User: Which surface of the target does this nanobody cover? The target is the ferredoxin subunit of a non-heme iron oxygenase from Chloroflexota.

Target sequence: MSDFRTIATTEQLPPGERIVVTVDENYIAVFNVGGTIYAIEDACTHDDGPLAEGMLIEDADNPKIECDRHGATFELKTGKPTFPAVVPIKRYPVRIEGNTIQIDVQSPY

Starting nanobody: QVQLQESGGGLVQAGGSLRLSCVASGRIDDSIIMVWFRQAPGKERKFVAAILSTILTYAESVKGRFTISRDNAKNTVHLQMNSLKPEDTAVYYCHSFDIITGPEYWGKGTQVTVSS

A model of the two together, with the target as the first chain:
């Protein structure tokens, strides 16, 4: 069962910006990449480093976030990692309703 | 119509702390998102921190240094600002938005100046 909860407004997250949100003890990094909102767990699966502090690598259709500790990257669309990480990062469903950004933290994928 | 009034700004040395307050004339409940924005001279206004019910949200650049909190009995939101840097220098604005009904309101701002 989905449970979308408002975590921010669109004014809080313009294109190119990122925020970190805590919902039900989940630490979530939220990125606006060219108008598309991605929500991922804010912990690198290799070393628990906060991914919101990492470098965004923009591919034309496949943006990635690079963990700033050992250089693992994660695709924002799929969670797919690169060495040294081997476990995908969790992603959360995102919905925009009016000017609210909503996330379902109960349905990671 | 809700009125918002910020206080607590001032001049502080880098590494120091300030505590901002925003008092609302109306009730702050679980449908009201209370937000701090800041604007440096010549720059666009940028998000700092927000609180909605128990959900806390921070700009990455202030995470770990700033803490937003709410005192519902006093209709007040606080921003505890620690480990201040010169780049934190800005006018800080309190903002409220009712996620159900839609009205939003802005305070007049309070100046924070961090010297090196």
């Amino acid at each position: 069962m989905s449970d979308f909860r408002t975590i921010a407004t669109t004014e809080q997250l313009p294109p190119g910006e990122r925020i970190v949100v805590t919902v039900d003890e989940n630490y979530i990094a939220v990125f606006n990449v060219g108008g598309t909102i991605y929500a991922i767990e804010d912990a690198c699966t290799h070393d628990d480093g906060p991914l919101a502090e990492g470098m965004l690598i923009e591919d034309a259709d496949n943006p990635k976030i690079e963990c700033d500790r050992h250089g693992a990257t994660f695709e924002l669309k799929t969670g797919k990692p690169t060495f040294p990480a081997v476990v995908p990062i969790k992603r959360y469903p995102v919905r925009i309703e009016g000017n609210t950004i909503q996330i379902d933290v109960q349905s990671p994928y | 119509q809700v009125q918002l009034q910020e206080s607590g700004g001032g001049l502080v040395q880098a590494g120091g702390s300030l505590r901002l307050s925003c008092v609302a004339s109306g009730r702050i409940d679980d449908s009201i998102i209370m937000v701090w924005f800041r604007q440096a001279p010549g720059k666009e206004r940028k998000f700092v921190a927000a609180i909605l019910s128990t959900i806390l949200t921070y700009a990455e650049s202030v995470k770990g240094r700033f803490t937003i909190s709410r005192d519902n009995a006093k209709n007040t939101v606080h921003l505890q600002m620690n480990s201040l840097k010169p780049e934190d220098t800005a006018v800080y604005y309190c903002h409220s938005f009712d996620i159900i009904t839609g009205p939003e309101y802005w305070g007049k701002g309070t100046q924070v100046t961090v010297s090196s």

Advisor: It covers mainly the target's strands at Arg5 to Thr9 and Glu17 to Val23, plus helical Glu11 and Gln12. Hydrophobic Ile7, Ile19 and Val21 lie here, with acidic residues nearby. The binder's CDR2 pairs backbone to backbone with target Val20 and Thr22, while its framework and CDR3 add side-chain contacts. Numbering is sequential along each chain, rather than by an antibody scheme.

All structures and outcomes here are computed predictions, so real binding may differ.

User: What does A59E+E104R do?

Advisor: It brings a large predicted loss against the starting design. Binder Ala59 originally grazes target Arg18 and Ile19, and binder Glu104 sits near the like-charged target Glu11. Reversing that charge looks sensible, but the variant has no reliable pose, and neither substitution can be blamed alone.

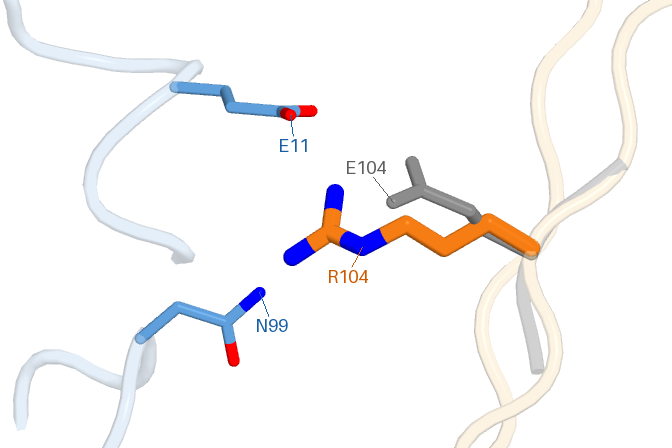
E104R overlaid on the earlier pose near target Glu11 and Asn99, with the old side chain gray, the new one orange and target residues blue. Only one of the repeated predictions is pictured each time, with dashes for its possible hydrogen bonds; the discussion ignores those that don't recur across predictions.

User: How about I33W+L56F?

Advisor: This variant is less likely to bind than the start, by the model. Binder Ile33 lightly brushes target Ala8, Thr9 and Gln12, and binder Leu56 pairs with the backbone of target Thr22. Either new ring might crowd the interface, but the variant's placement is too uncertain to tell.

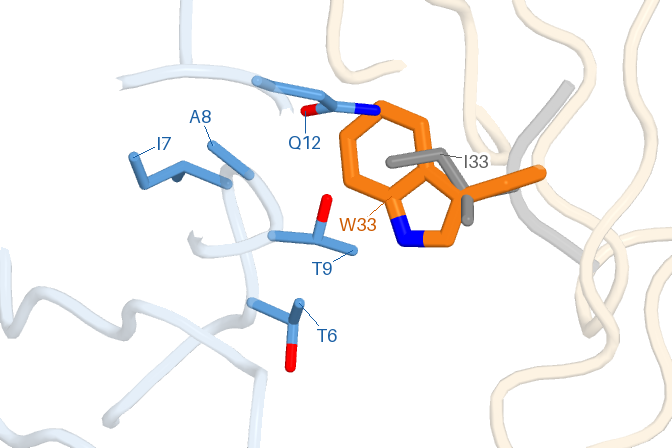
I33W beside target Ala8, Thr9 and Gln12.

User: And A50I+Y58S?

Advisor: The calculation strongly disfavors it, so the start remains the current lead. In CDR2, Ala50 just reaches target Gln12, and Tyr58 shares a backbone hydrogen bond with target Val20. The pair adds bulk at one site and removes it at the other, with no dependable pose to show which matters.

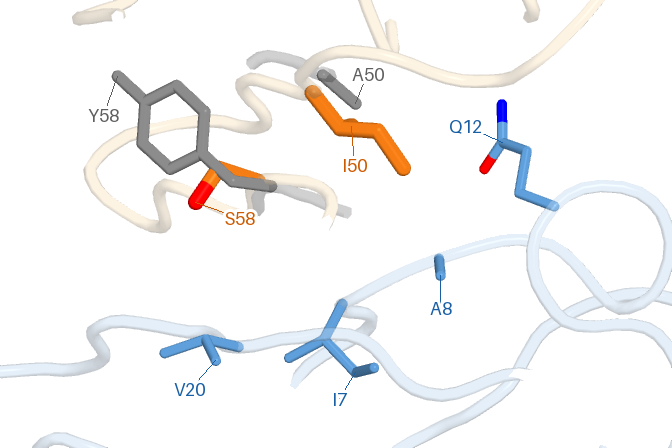
A50I+Y58S with target Ile7, Ala8, Gln12 and Val20.

User: What happens with Y58W?

Advisor: It gives a predicted gain and becomes the current lead. Binder Trp58 keeps the backbone bond and lays its larger ring against target Val20, Thr22 and Tyr27, which plausibly helps. Binder Arg45 and Lys63 also gain salt bridges to target Glu11 and Asp42, respectively. Binder Thr57 moves its hydrogen bond from target Ile7 to Gln12 and loses contact with Ile19.

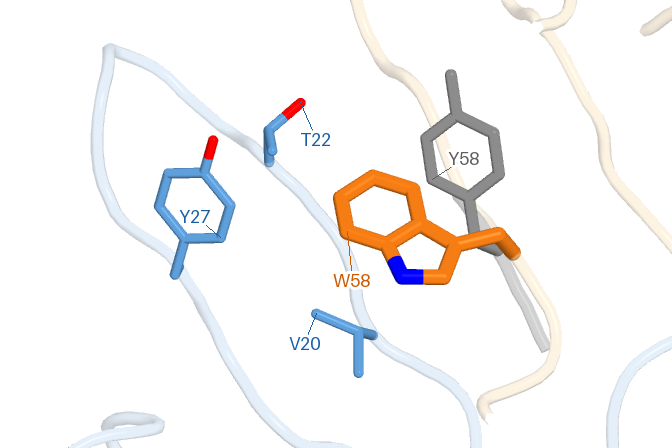
Y58W with target Val20, Thr22 and Tyr27.

User: What about I33F?

Advisor: The calculation favors it, and it joins Y58W in the current lead. In CDR1, Ile33 rests only on target Thr9, whereas Phe33 spans Ile7, Ala8 and Thr9. A flat, nonpolar ring seems to cover this strand better. Binder Thr57 also returns to its original contacts.

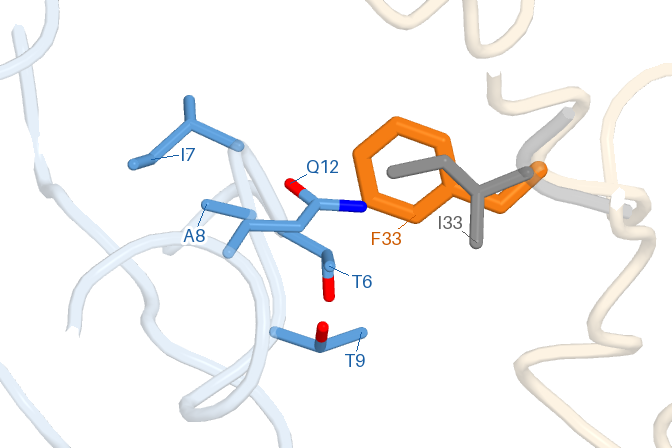
I33F beside target Ile7, Ala8 and Thr9.

User: How does V35M+L56N fare?

Advisor: The result is a predicted loss. Binder Met35 presses on target Gln12, which Val35 only skims, and binder Asn56 keeps the backbone bond to target Thr22. Binder His95 even gains a hydrogen bond to target Glu11, so the contacts do not explain the loss.

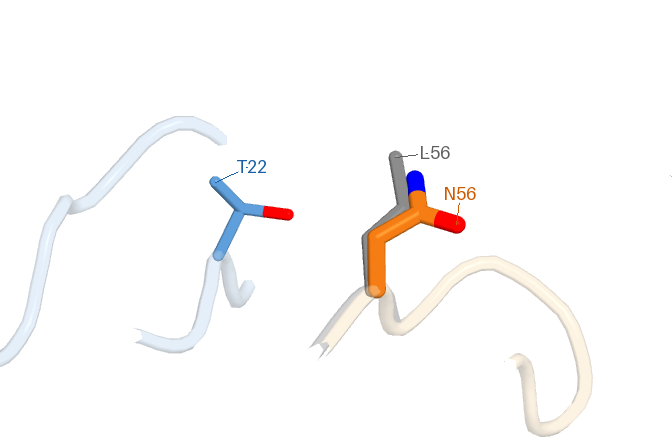
L56N next to target Thr22.

User: And T57V+E104Q?

Advisor: This variant is more likely to bind, by the model, and both substitutions carry forward. Binder Val57 gives up threonine's hydrogen bond to the target Ile7 backbone but stays against Ile19 and Val21, which should suit a nonpolar side chain. Binder Gln104 makes no lasting contact, but removes a negative charge near target Glu11. Either change could be responsible. Elsewhere, binder Leu56 adds a hydrogen bond to target Thr22, and binder Leu52 leaves target Thr6.

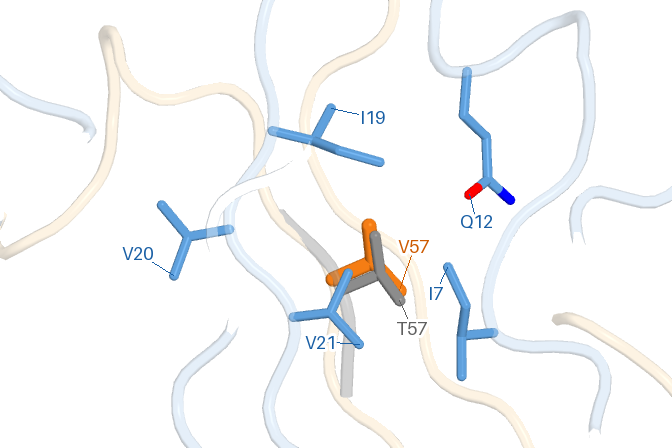
T57V among target Ile7, Ile19 and Val21.

User: What does F33Y do?

Advisor: It causes a large predicted loss. Binder Tyr33 forms hydrogen bonds to the target Ile7 backbone and Gln12, but loses phenylalanine's contact with target Thr9. Perhaps the hydroxyl displaces the ring, or burying it costs more than the new bonds repay.

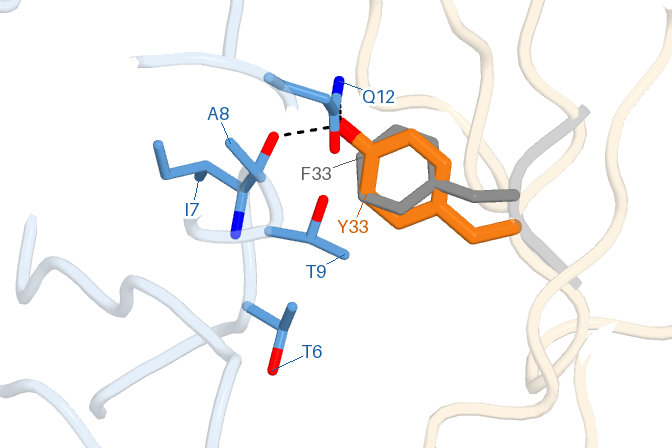
F33Y with target Ile7, Ala8, Thr9 and Gln12.

User: How about A50Y?

Advisor: It is strongly disfavored by the calculation. Binder Ala50 makes only slight contact with target Gln12, and the tyrosine variant cannot be placed reliably. There is probably too little room for a ring, which would also fit the loss with the Ile50 pair.

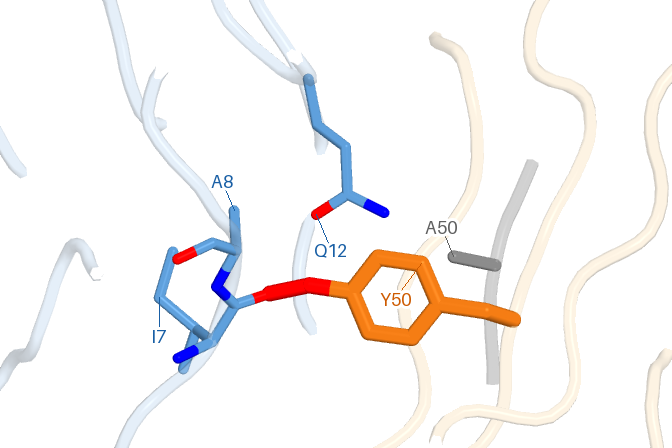
A50Y near target Ile7, Ala8 and Gln12.

User: And W58L?

Advisor: A predicted gain makes this the current lead. Binder Leu58 retains the backbone bond to target Val20 but gives up tryptophan's packing against Val20, Thr22 and Tyr27. Binder Leu56 loses its extra hydrogen bond, while binder Phe97 gains contact with target Glu11. These changes do not readily explain the gain, but the ring's packing appears dispensable.

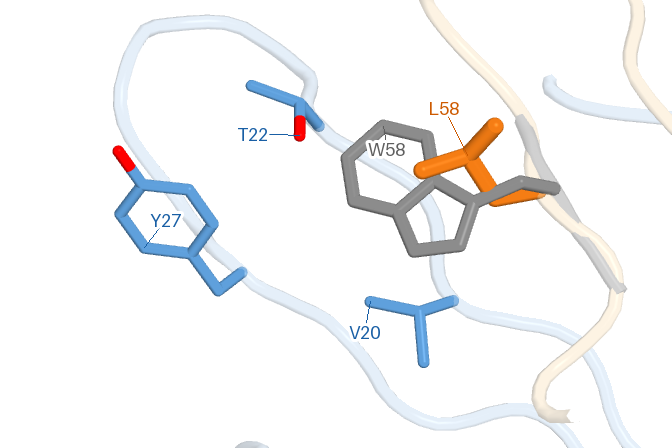
W58L with target Val20, Thr22 and Tyr27.

User: What happens with V35Y?

Advisor: By the model, the variant is far less likely to bind. Val35 in CDR1 only grazes target Gln12, and no trustworthy pose emerges with tyrosine. The site may be too tight for it, consistent with the earlier pair containing Met35.

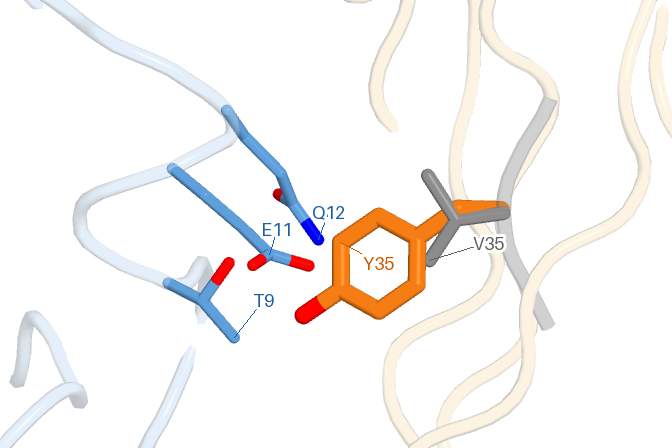
V35Y overlaid on the earlier pose near target Thr9, Glu11 and Gln12.

User: What about I99V?

Advisor: The prediction is essentially unchanged, and the current lead keeps Ile99. Either side chain at this CDR3 position rests on target Thr6, so isoleucine's extra carbon seems to matter little.

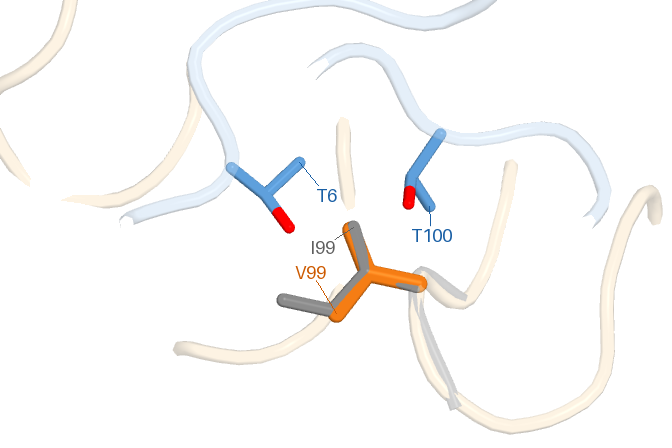
I99V beside target Thr6 and Thr100.

User: How does F33Y+L56I fare?

Advisor: It shows a large predicted loss. In the current lead, Phe33 covers target Ile7 to Thr9 and Leu56 pairs with target Thr22, whereas the variant has no dependable pose. F33Y is strongly disfavored alone and may account for this, leaving the effect of L56I unknown.

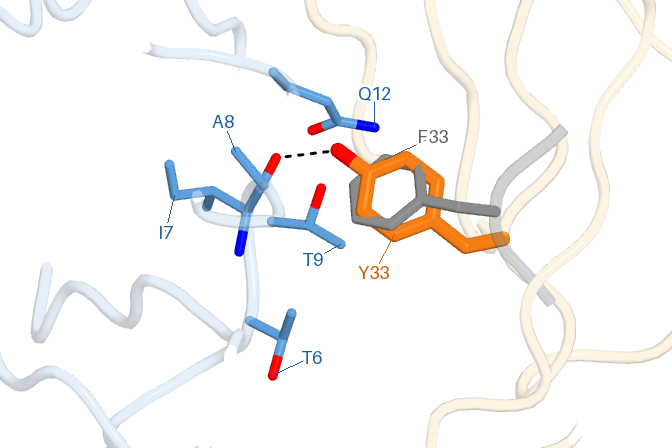
F33Y near target Ile7, Ala8 and Thr9.

User: And A50S?

Advisor: The calculation disfavors it. Binder Ser50 turns alanine's faint contact with target Gln12 into a hydrogen bond, and binder Phe33 reaches target Thr6. In CDR3, however, His95 and Phe97 lose target Glu11, and Ile99 loses target Thr6. Accommodating the hydroxyl may shift the binder at that loop's expense.

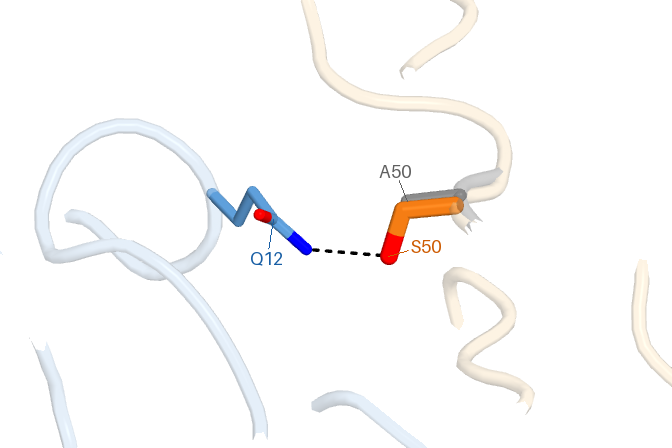
A50S next to target Gln12.

User: What does H95K do?

Advisor: The variant is about as likely to bind, by the model, so His95 stays. Lysine at this CDR3 position replaces a hydrogen bond to target Glu11 with a salt bridge. Binder Phe33 gains contact with target Gln12, but binder Phe97 loses target Glu11, and the changes may cancel.

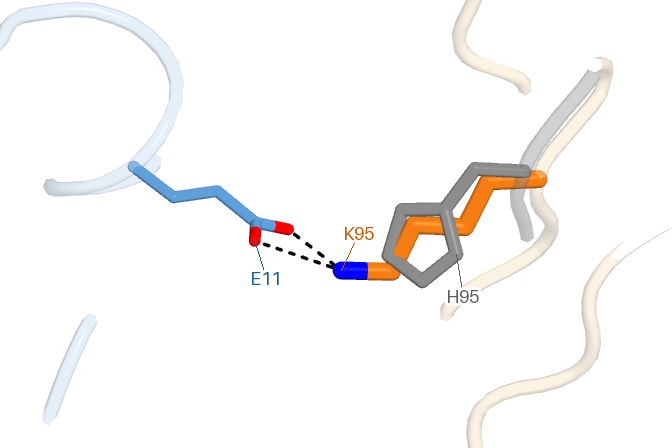
H95K next to target Glu11.

User: How about I55P+L58G?

Advisor: The predicted loss is large. Binder Ile55 lies against target Ile7 and Val23, and binder Leu58 pairs with target Val20, but the variant cannot be positioned with confidence. Proline lacks a backbone hydrogen-bond donor and glycine is very flexible, so either could unsettle the CDR2 strand.

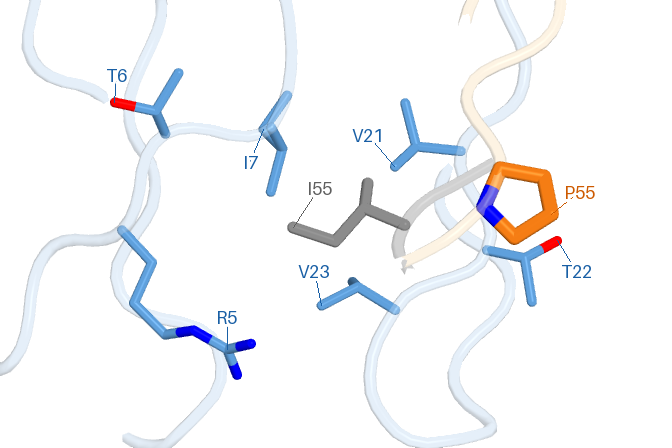
I55P overlaid on the earlier pose near target Ile7, Val21 and Val23.

User: Which design comes out best overall?

Advisor: The best carries I33F+T57V+Y58L+E104Q. It is strongly favored over the start by the calculation, and its interface is predicted with confidence.

Final sequence: QVQLQESGGGLVQAGGSLRLSCVASGRIDDSIFMVWFRQAPGKERKFVAAILSTILVLAESVKGRFTISRDNAKNTVHLQMNSLKPEDTAVYYCHSFDIITGPQYWGKGTQVTVSS

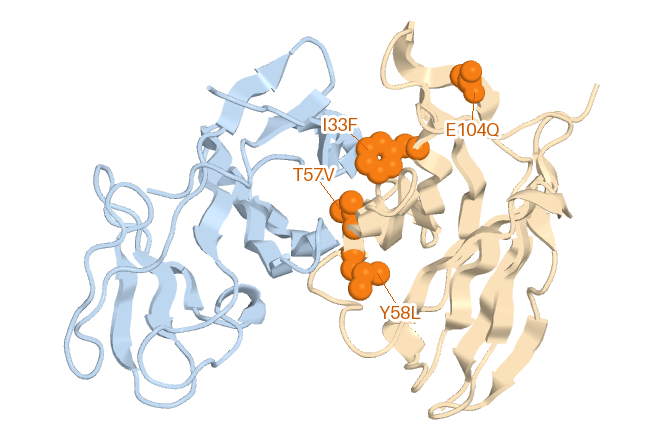
The whole final complex, with the target pale blue, the binder pale orange and side chains that differ from the start as orange spheres.

User: What does this target want from a binder?

Advisor: The predictions favor backbone pairing from binder positions 56, 58 and 60 to target Thr22, Val20 and Arg18, with nonpolar side chains alongside. Binder Phe33 covers target Ile7 to Thr9, while binder Phe47, Ile55 and Val57 together meet target Ile7, Ile19, Val21 and Val23. At binder position 58, leucine is preferred to tryptophan despite touching less.

Around that core, the favored design has Lys46 and Lys63 bridging to target Glu17 and Asp42. Binder Phe37, His95 and Phe97 meet target Glu11, and binder position 104 is neutral, although Gln104 and Val57 are supported only as a pair. Lysine at 95 and valine at 99 are tolerated.

The predictions argue for keeping binder Ala50 and Val35 small and nonpolar, avoiding tyrosine at 33, and probably keeping proline and glycine out of the pairing strand. An added hydrogen bond to target Gln12 is not enough to justify a substitution, since both Tyr33 and Ser50 make one and are disfavored.